# A nanobody against polyprenyl diphosphate synthase

The target was a polyprenyl diphosphate synthase from *Streptomyces*.

Target sequence: MPRSDGHREGSTAVREVFRGALELGLPYLTLYSFSTENWKRSTDEVSELFALCREELRTHRFAQYGVRARWAGSPEGLPEDLVDELLRVQHETRHQTRLTLTLCLNYGGRAELTRAARALAHRAATGQIDPARIHEADLAAQLSLPDLPDVDLLWRTGGEHRVSNFLPWHAAYAELHFTDALWPDTDRRDLWQAVTAYTRRQRRYGSAPRVPEQPRSSAPAPV

Starting nanobody, numbered sequentially: QVQLQESGGGLVQAGGSLRLSCAASGNISNISFMGWYRQAPGKEREFVAGIGRSGPYYADSVKGRFTISRDNAKNTVYLQMNSLKPEDTAVYYCAAEDRYNNAEYWGQGTQVTVSS

Predicted starting complex, target first:
Amino acid sequence: MPRSDGHREGSTAVREVFRGALELGLPYLTLYSFSTENWKRSTDEVSELFALCREELRTHRFAQYGVRARWAGSPEGLPEDLVDELLRVQHETRHQTRLTLTLCLNYGGRAELTRAARALAHRAATGQIDPARIHEADLAAQLSLPDLPDVDLLWRTGGEHRVSNFLPWHAAYAELHFTDALWPDTDRRDLWQAVTAYTRRQRRYGSAPRVPEQPRSSAPAPV
Amino acid sequence: QVQLQESGGGLVQAGGSLRLSCAASGNISNISFMGWYRQAPGKEREFVAGIGRSGPYYADSVKGRFTISRDNAKNTVYLQMNSLKPEDTAVYYCAAEDRYNNAEYWGQGTQVTVSS
């Protein structure tokens, strides 16, 4: 049997977590949808995942919910119609402000950093930047989404305790939250628990008292 | 690094037609998606039509009336607008995005006015 049922249930979990983020008033949500390491899966499995992604992009009304959709990743190896849909949705939603949803599809953090380093090397070779004066901000400006803020909370399901090449620059200071449940068994309550744990850790580590405090990952629970 | 030049706007009576053009120049080898947006006074800019490597895409409000096409030899995208209505009145912007999602580009806009 193909693993397509697991991908469909994983897509349901995406919708549940997405709805939870809206309910919590989170300003940013980033999903690791397909890594560059996932090309090792069978051709059928990869094709099914892309078909699901394509359908979600075509049918979901991001702008209706105030959602700005963004894509981070490489077009290489992706079906051309999927790339077209990613770019279209990105353009269509660019002025929305309620939630910025970033899809990391065909994404690898080491590849992103390598591409940024290559861009800086080219600018130095053409005299556009002095190599002795390159700072962190110069590298950050060459990333795929340079205006994306740093990640406050990185949440990983499935019992594994590692970051797996996900946003190494943006997540350098992120709080880590690991859960044992598999992604397809995840719903909005798991998101609530992750945000609650983050908020409690922030209080215990002495955040300056500011009332009300409104970080992206600590939005009030719905009443 | 990429420049977009719109042309073809103007005044037209309802029921009429216009054809907009957007010529791309500069470092265009990575441009893979081009499209048209419009902005009516007091409203947000909205997607009208786009074309990528696999085919055209249309907003619901213009399906059946507008046709987008691309001439790769001229690096130009066209928007054929038929059966124009007063609600189509807006500034129309050409937009382009490179295949690697590193940059997006906008034209200066061209006014389309549809009189009743």
């Amino acid at each position: 049997m193909p693993r397509s049922d697991g991908h469909r249930e994983g897509s349901t979990a995406v919708r549940e977590v997405f709805r939870g983020a809206l309910e919590l008033g989170l300003p940013y949500l980033t999903l690791y949808s397909f890594s560059t390491e996932n090309w090792k899966r069978s051709t059928d499995e990869v094709s099914e995942l892309f078909a699901l992604c394509r359908e979600e992009l075509r049918t979901h009304r991001f702008a209706q919910y105030g959602v700005r959709a963004r894509w981070a990743g490489s077009p290489e190896g992706l079906p051309e119609d999927l790339v077209d849909e990613l770019l279209r949705v990105q353009h269509e939603t660019r002025h929305q402000t309620r939630l910025t949803l970033t899809l990391c599809l065909n994404y690898g953090g080491r590849a992103e950093l390598t591409r940024a380093a290559r861009a800086l090397a080219h600018r130095a070779a053409t005299g556009q930047i002095d190599p002795a004066r390159i700072h962190e901000a110069d590298l950050a400006a060459q990333l795929s989404l340079p205006d994306l803020p740093d990640v406050d909370l990185l949440w990983r399901t499935g019992g594994e305790h590692r970051v797996s090449n996900f946003l190494p620059w943006h997540a350098a200071y992120a709080e880590l939250h690991f859960t044992d449940a598999l992604w397809p068994d995840t719903d909005r309550r798991d998101l609530w628990q992750a945000v609650t744990a983050y908020t409690r850790r922030q209080r215990r580590y002495g955040s300056a008292p500011r009332v009300p405090e409104q970080p992206r990952s600590s939005a009030p629970a719905p009443v | 690094q990429v420049q977009l030049q719109e042309s073809g706007g103007g005044l037209v009576q309802a029921g009429g037609s216009l054809r907009l053009s957007c010529a791309a120049s500069g470092n265009i080898s990575n441009i893979s998606f081009m499209g048209w947006y419009r902005q009516a006074p007091g409203k947000e800019r909205e997607f009208v039509a786009g074309i990528g490597r696999s085919g055209p895409y249309y907003a619901d409000s213009v399906k059946g009336r507008f046709t987008i096409s691309r001439d790769n030899a001229k690096n130009t995208v066209y928007l054929q607008m038929n059966s124009l209505k007063p609600e189509d009145t807006a500034v129309y912007y050409c937009a382009a995005e490179d295949r690697y999602n590193n940059a997006e580009y906008w034209g200066q806009g061209t006014q389309v006015t549809v009189s009743s």

All structures and binding effects described here came from computer prediction rather than laboratory measurement.

## CDR1 and the Pro75 loop

The first design made the edit S32L in CDR1, where the binder's Ser32 only grazed target Leu87. With S32L in place, the binder was predicted to bind better. Leu32 packed against target Pro75, probably giving that ring a nonpolar partner that serine could not supply. Binder Arg99 traded its salt bridge to target Glu80 for contacts with Trp71 and the Gly73 backbone. This design became the parent sequence.

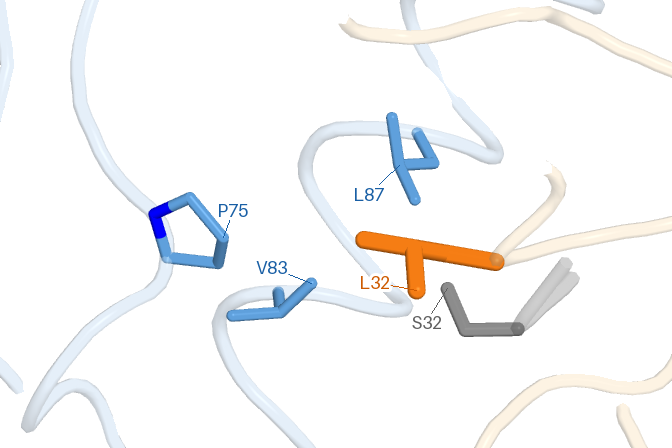
S32L near target Pro75, Val83 and Leu87, with the old side chain gray, the new one orange and target residues blue. These views use one predicted model apiece and draw its polar contacts as dashes; the discussion ignores those that don't recur across predictions.

L32M replaced that leucine on target Pro75. Carrying L32M, the binder was expected to bind about as well as the parent sequence. Methionine also reached Pro75, suggesting that either medium-sized hydrophobic side chain could serve. Leu32 stayed.

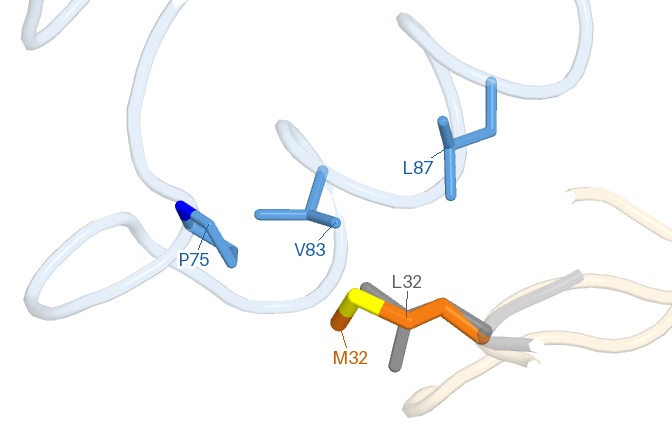
L32M with target Pro75, Val83 and Leu87.

## CDR2 along the Asp84 helix

S54T+Y57H changed two CDR2 residues. Binder Ser54 had lain against target Glu80 and Asp81, and both it and Tyr57 had hydrogen-bonded to target Asp84. The variant's predicted engagement with the target intensified. Thr54 added packing and a side-chain hydrogen bond at Asp84, while His57 rested on target Arg88. Threonine's extra methyl may have improved the fit, but neither edit was tried alone. Both entered the parent sequence.

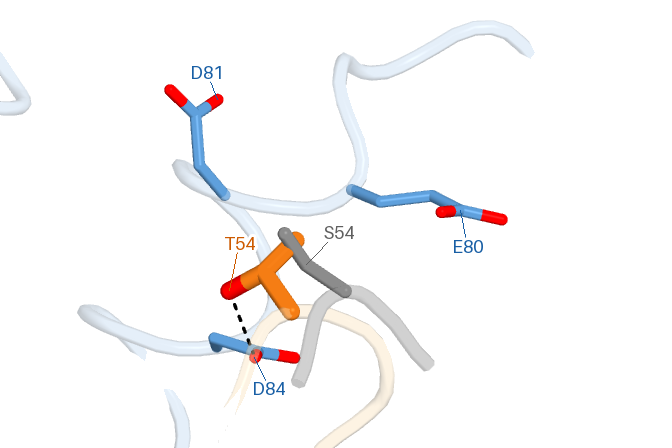
S54T with target Glu80, Asp81 and Asp84.

G52V added a side chain where the binder's Gly52 had scarcely met target Asp84. With G52V in place, modelled binding improved. Val52 packed against target Asp84 and Leu87, plausibly filling a gap beside the helix. Binder Arg53 also gained a salt bridge to Asp84, and His57 a hydrogen bond to target Glu92. Val52 was carried forward.

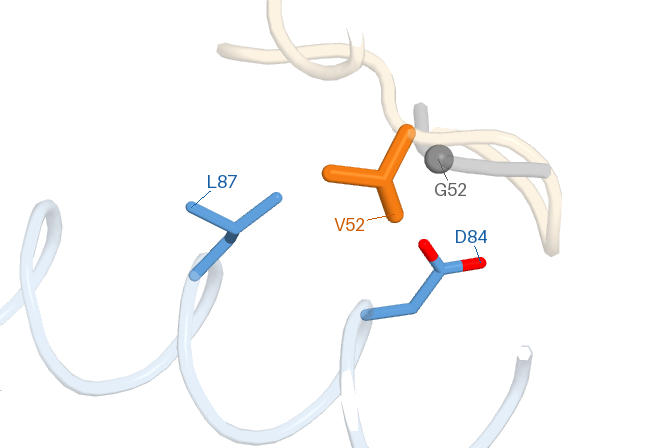
G52V with target Asp84 and Leu87.

In H57F+Y100R, the outgoing His57 had touched target Arg88 and hydrogen-bonded to Glu92, while Tyr100 of CDR3 had covered target Pro75 and Glu76. Carrying both edits, the binder was predicted to be no different in strength from the parent sequence. Phe57 lost the hydrogen bond but added packing on target His91, and Arg100 exchanged its packing for a salt bridge to Glu76. These trades may have balanced, and neither edit was kept.

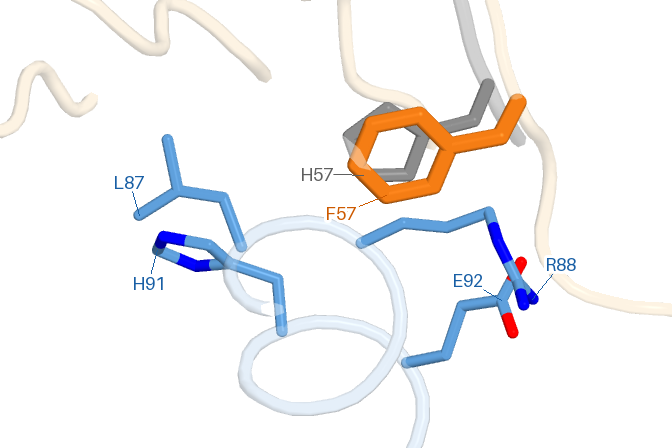
H57F with target Leu87, Arg88, His91 and Glu92.

## CDR3 and CDR1 around Pro75 and His91

R99K+Y100R again replaced the tyrosine on target Pro75 and Glu76. It also removed binder Arg99, which hydrogen-bonded to the target's Trp71 and Gly73 backbone and packed against Trp71, Pro75 and Leu87. The variant's computed engagement remained about steady. Lys99 held Trp71 and Pro75 but lost Gly73 and Leu87, a loss that Arg100's salt bridge to Glu76 may have offset. The parent sequence was unchanged.

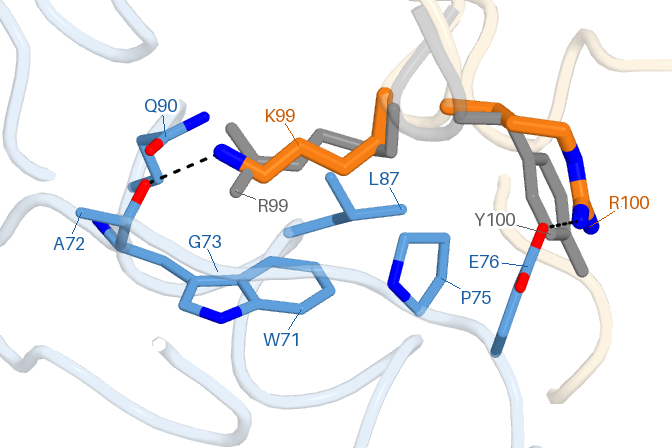
R99K+Y100R with target residues including Trp71, Gly73, Pro75 and Glu76.

L32Y put an aromatic ring in place of the binder's leucine on target Pro75. With L32Y in place, the binder was predicted to bind far worse. Tyr32 touched both Pro75 and target Val83, but binder Arg53 lost its salt bridge to Asp84 and His57 its hydrogen bond to Glu92. The ring was probably too bulky for a space that accepted leucine and methionine, so Leu32 remained.

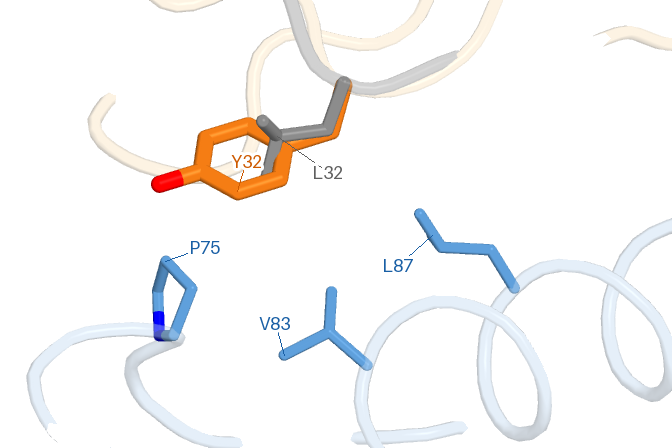
L32Y with target Pro75, Val83 and Leu87.

F33L+E104K altered binder Phe33, which lay against target His91, and binder Glu104, which formed a salt bridge with target Arg94. Carrying this pair, the binder was expected to be much weaker than the parent sequence. It could not be placed reliably on the target, and was dropped. Losing the ring or setting lysine opposite arginine could each have done harm, and this design could not separate them.

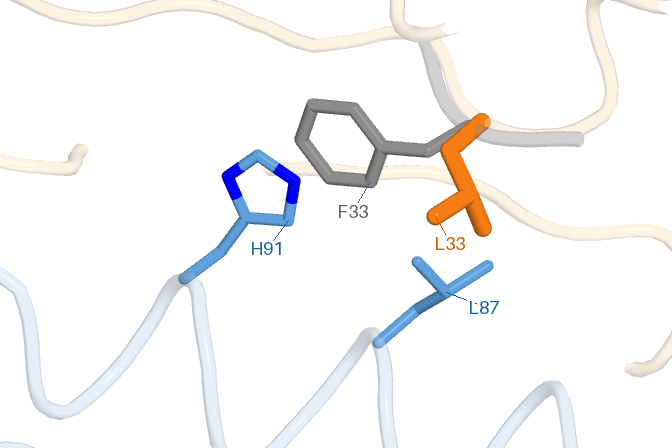
F33L near target Leu87 and His91, with the variant laid onto the earlier design's pose.

## The Asp84 helix and the interface rim

Y58R+N101Y changed two peripheral binder residues: Tyr58 just brushed target Glu92, and Asn101 by now had no stable target contact. The variant's predicted engagement faded. Arg58 and Tyr101 were no more involved than their predecessors, although binder Tyr100 slipped off target Glu76. The contacts offered no clear explanation, and both edits were discarded.

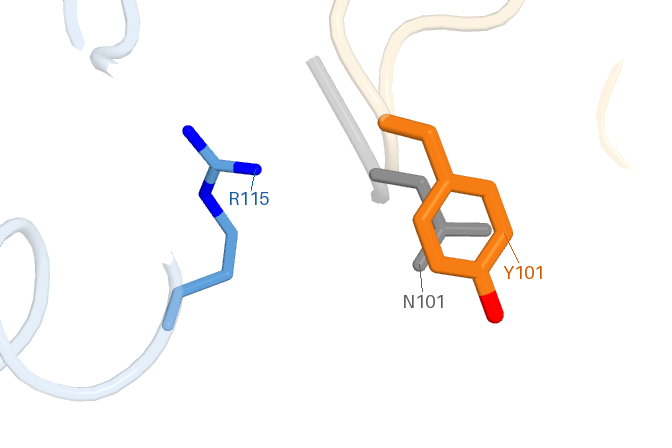
N101Y with target Arg115.

V52E introduced a charge where the binder's Val52 packed against target Asp84 and Leu87. With V52E in place, modelled binding worsened. Glu52 touched the same residues, so the cost probably lay in chemistry: a carboxylate suits neither a neighboring aspartate nor a hydrophobic leucine. Valine was retained.

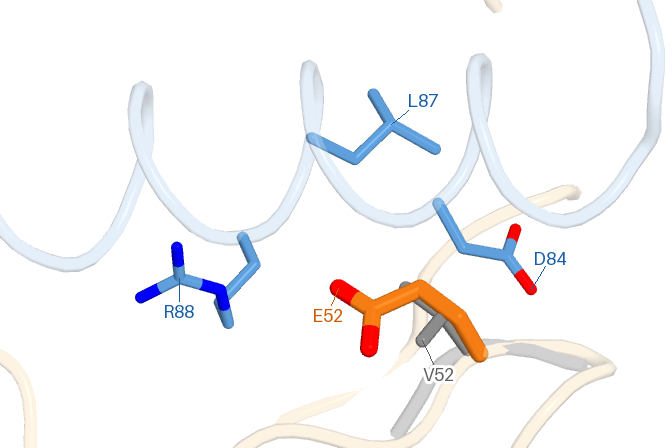
V52E with target Asp84, Leu87 and Arg88.

N102T edited CDR3 where binder Asn102 rested on target Ser144. Carrying N102T, the binder was predicted to be far weaker than the parent sequence. Thr102 met target Gln142 instead, and despite some new packing elsewhere, binder Arg53 lost its bonds to Asp84 and His57 its bond to Glu92. Threonine branches close to the backbone, which may have reshaped the loop and shifted the binder. Asn102 stayed.

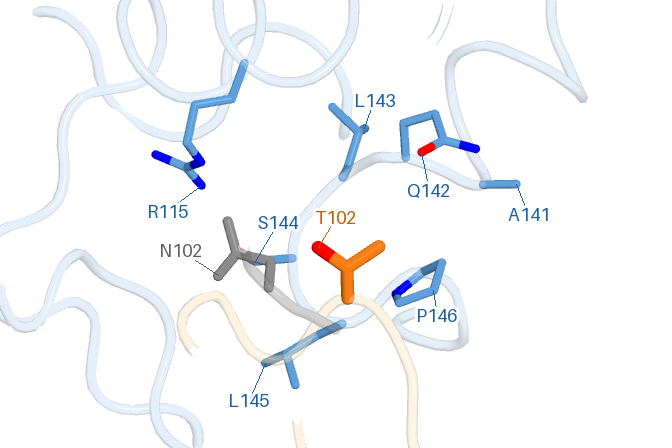
N102T with target Arg115 and the stretch from Ala141 to Pro146.

## Contacts at His91, Ser144, Glu80 and Arg94

F33Y added a hydroxyl to the binder's ring on target His91. The variant's computed engagement held roughly steady. Tyr33 kept His91 and also reached target Leu87, suggesting that the ring did the work and the hydroxyl was merely tolerated. The parent sequence kept Phe33.

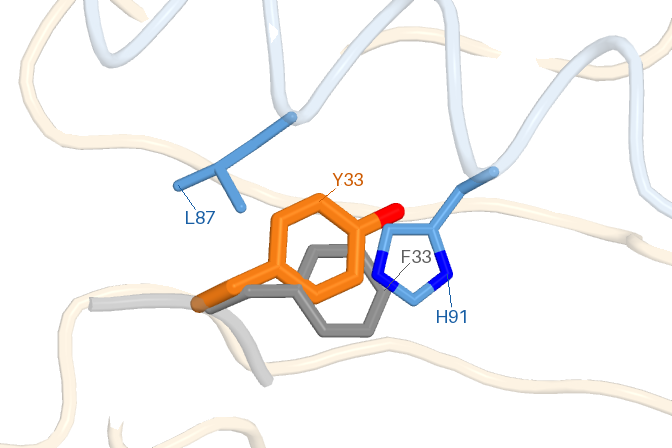
F33Y with target Leu87 and His91.

N102L returned to the binder's asparagine on target Ser144. With N102L in place, the binder was expected to bind about the same. Leu102 held Ser144 and also touched target Arg115. Leucine, like asparagine, branches farther out than threonine, so shape seemed to matter more here than polarity. The edit was not adopted.

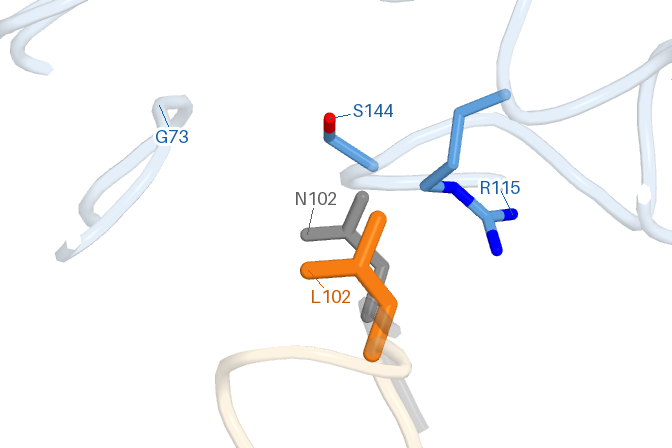
N102L with target Gly73, Arg115 and Ser144.

R53F removed the CDR2 arginine that formed salt bridges with target Glu80 and Asp84 and hydrogen-bonded to Asp84 through its backbone. Carrying R53F, the binder was predicted to be much weaker than the parent sequence. No dependable binding position emerged, probably because an uncharged ring could not pair with this acidic patch. Arg53 remained.

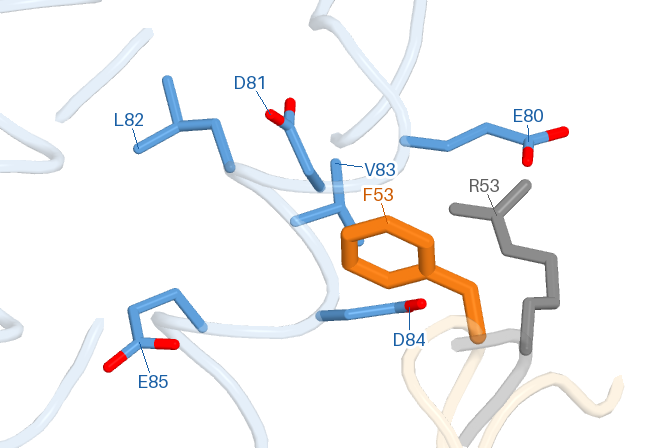
R53F beside target Glu80 through Glu85, with the variant laid onto the earlier design's pose.

F33N put a small polar side chain in place of the binder's phenylalanine on target His91. The variant's predicted engagement fell sharply, and its placement on the target became uncertain. Since tyrosine had been tolerated, the likely cause was loss of the broad aromatic surface against His91. The edit was rejected.

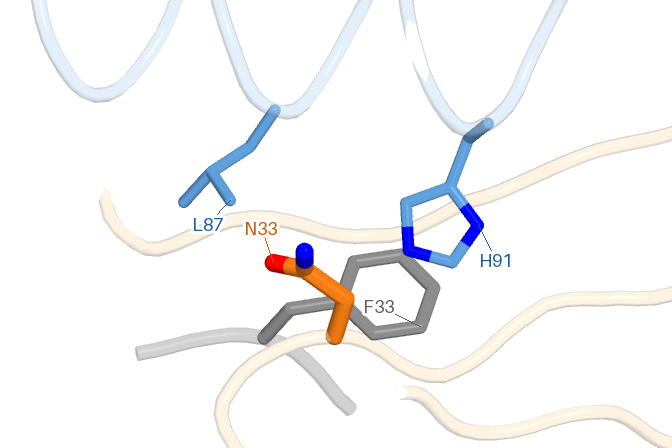
F33N with target Leu87 and His91.

R53K offered a different replacement for the binder's arginine on target Glu80 and Asp84. With R53K in place, modelled binding was about the same. Lys53 kept the Glu80 salt bridge and the backbone hydrogen bond to Asp84, but not the Asp84 salt bridge. Read alongside R53F, this suggested that positive charge mattered more than which residue carried it. The parent sequence kept arginine.

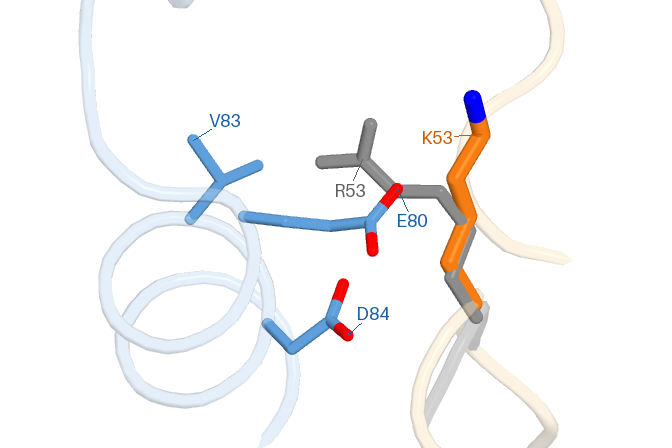
R53K with target Glu80, Val83 and Asp84.

E104Q neutralized the binder's glutamate that paired with target Arg94. Carrying E104Q, the binder was expected to be weaker than the parent sequence. Gln104 still hydrogen-bonded to Arg94, and because the two side chains are similar in shape, the missing charge was the likely cause. Glu104 was retained.

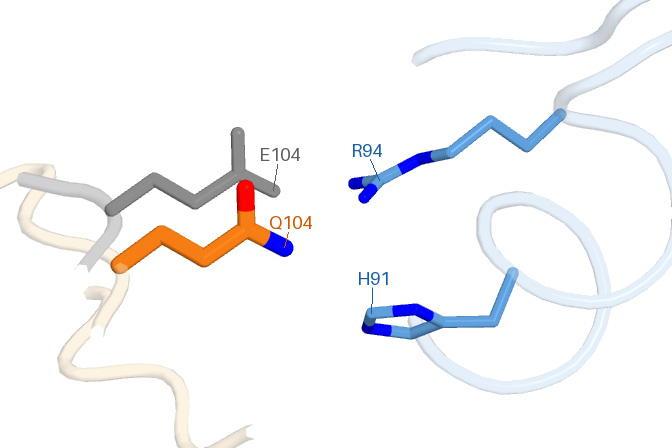
E104Q with target His91 and Arg94.

F33L+N102L replaced binder Phe33 on target His91 and binder Asn102 on target Ser144. The variant's computed engagement dropped steeply, leaving no trustworthy model of the complex. N102L alone had changed little, so F33L was the probable cause, again pointing to the ring at position 33. Neither edit was kept.

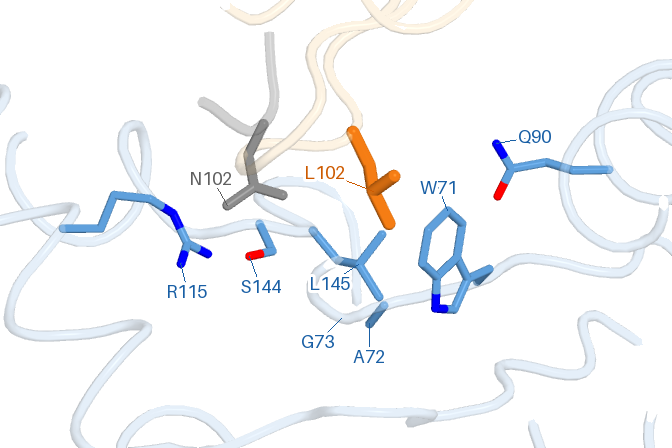
N102L with target residues including Gly73, Arg115 and Ser144.

## What the target asks of a binder

The best design carried S32L+G52V+S54T+Y57H. It was predicted to bind far better than the starting nanobody, with a confidently modelled interface.

Final sequence: QVQLQESGGGLVQAGGSLRLSCAASGNISNILFMGWYRQAPGKEREFVAGIVRTGPHYADSVKGRFTISRDNAKNTVYLQMNSLKPEDTAVYYCAAEDRYNNAEYWGQGTQVTVSS

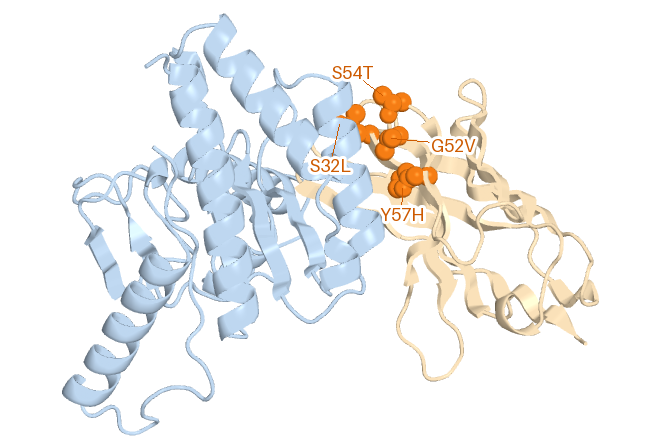
The final complex, with the target pale blue, the binder pale orange and side chains that differ from the start as orange spheres.

The predictions favored a binder that gripped the target's helix from Glu80 to Arg94 and covered the neighboring Pro75 loop. Along the helix, they favored arginine or lysine at binder position 53 facing Glu80 and Asp84, glutamate at 104 facing Arg94, and phenylalanine or tyrosine at 33 against His91. Packing came from valine at 52 on Asp84 and Leu87, and from leucine or methionine at 32 on Pro75.

Binder Thr54 and His57 were favored as a pair, while positions 57, 99 and 100 accepted some substitutions in combination. Binder Tyr37, Phe47 and Glu97 also met target His91 but were never edited, so their importance remained untested.

The predictions argued against a bulky ring at binder position 32, a nonaromatic residue at 33, an acid at 52, threonine at 102, and loss of the charge at 53 or 104. Added contacts alone were a poor guide: the favored side chains matched their part of the target in size and charge and left the surrounding polar network largely intact.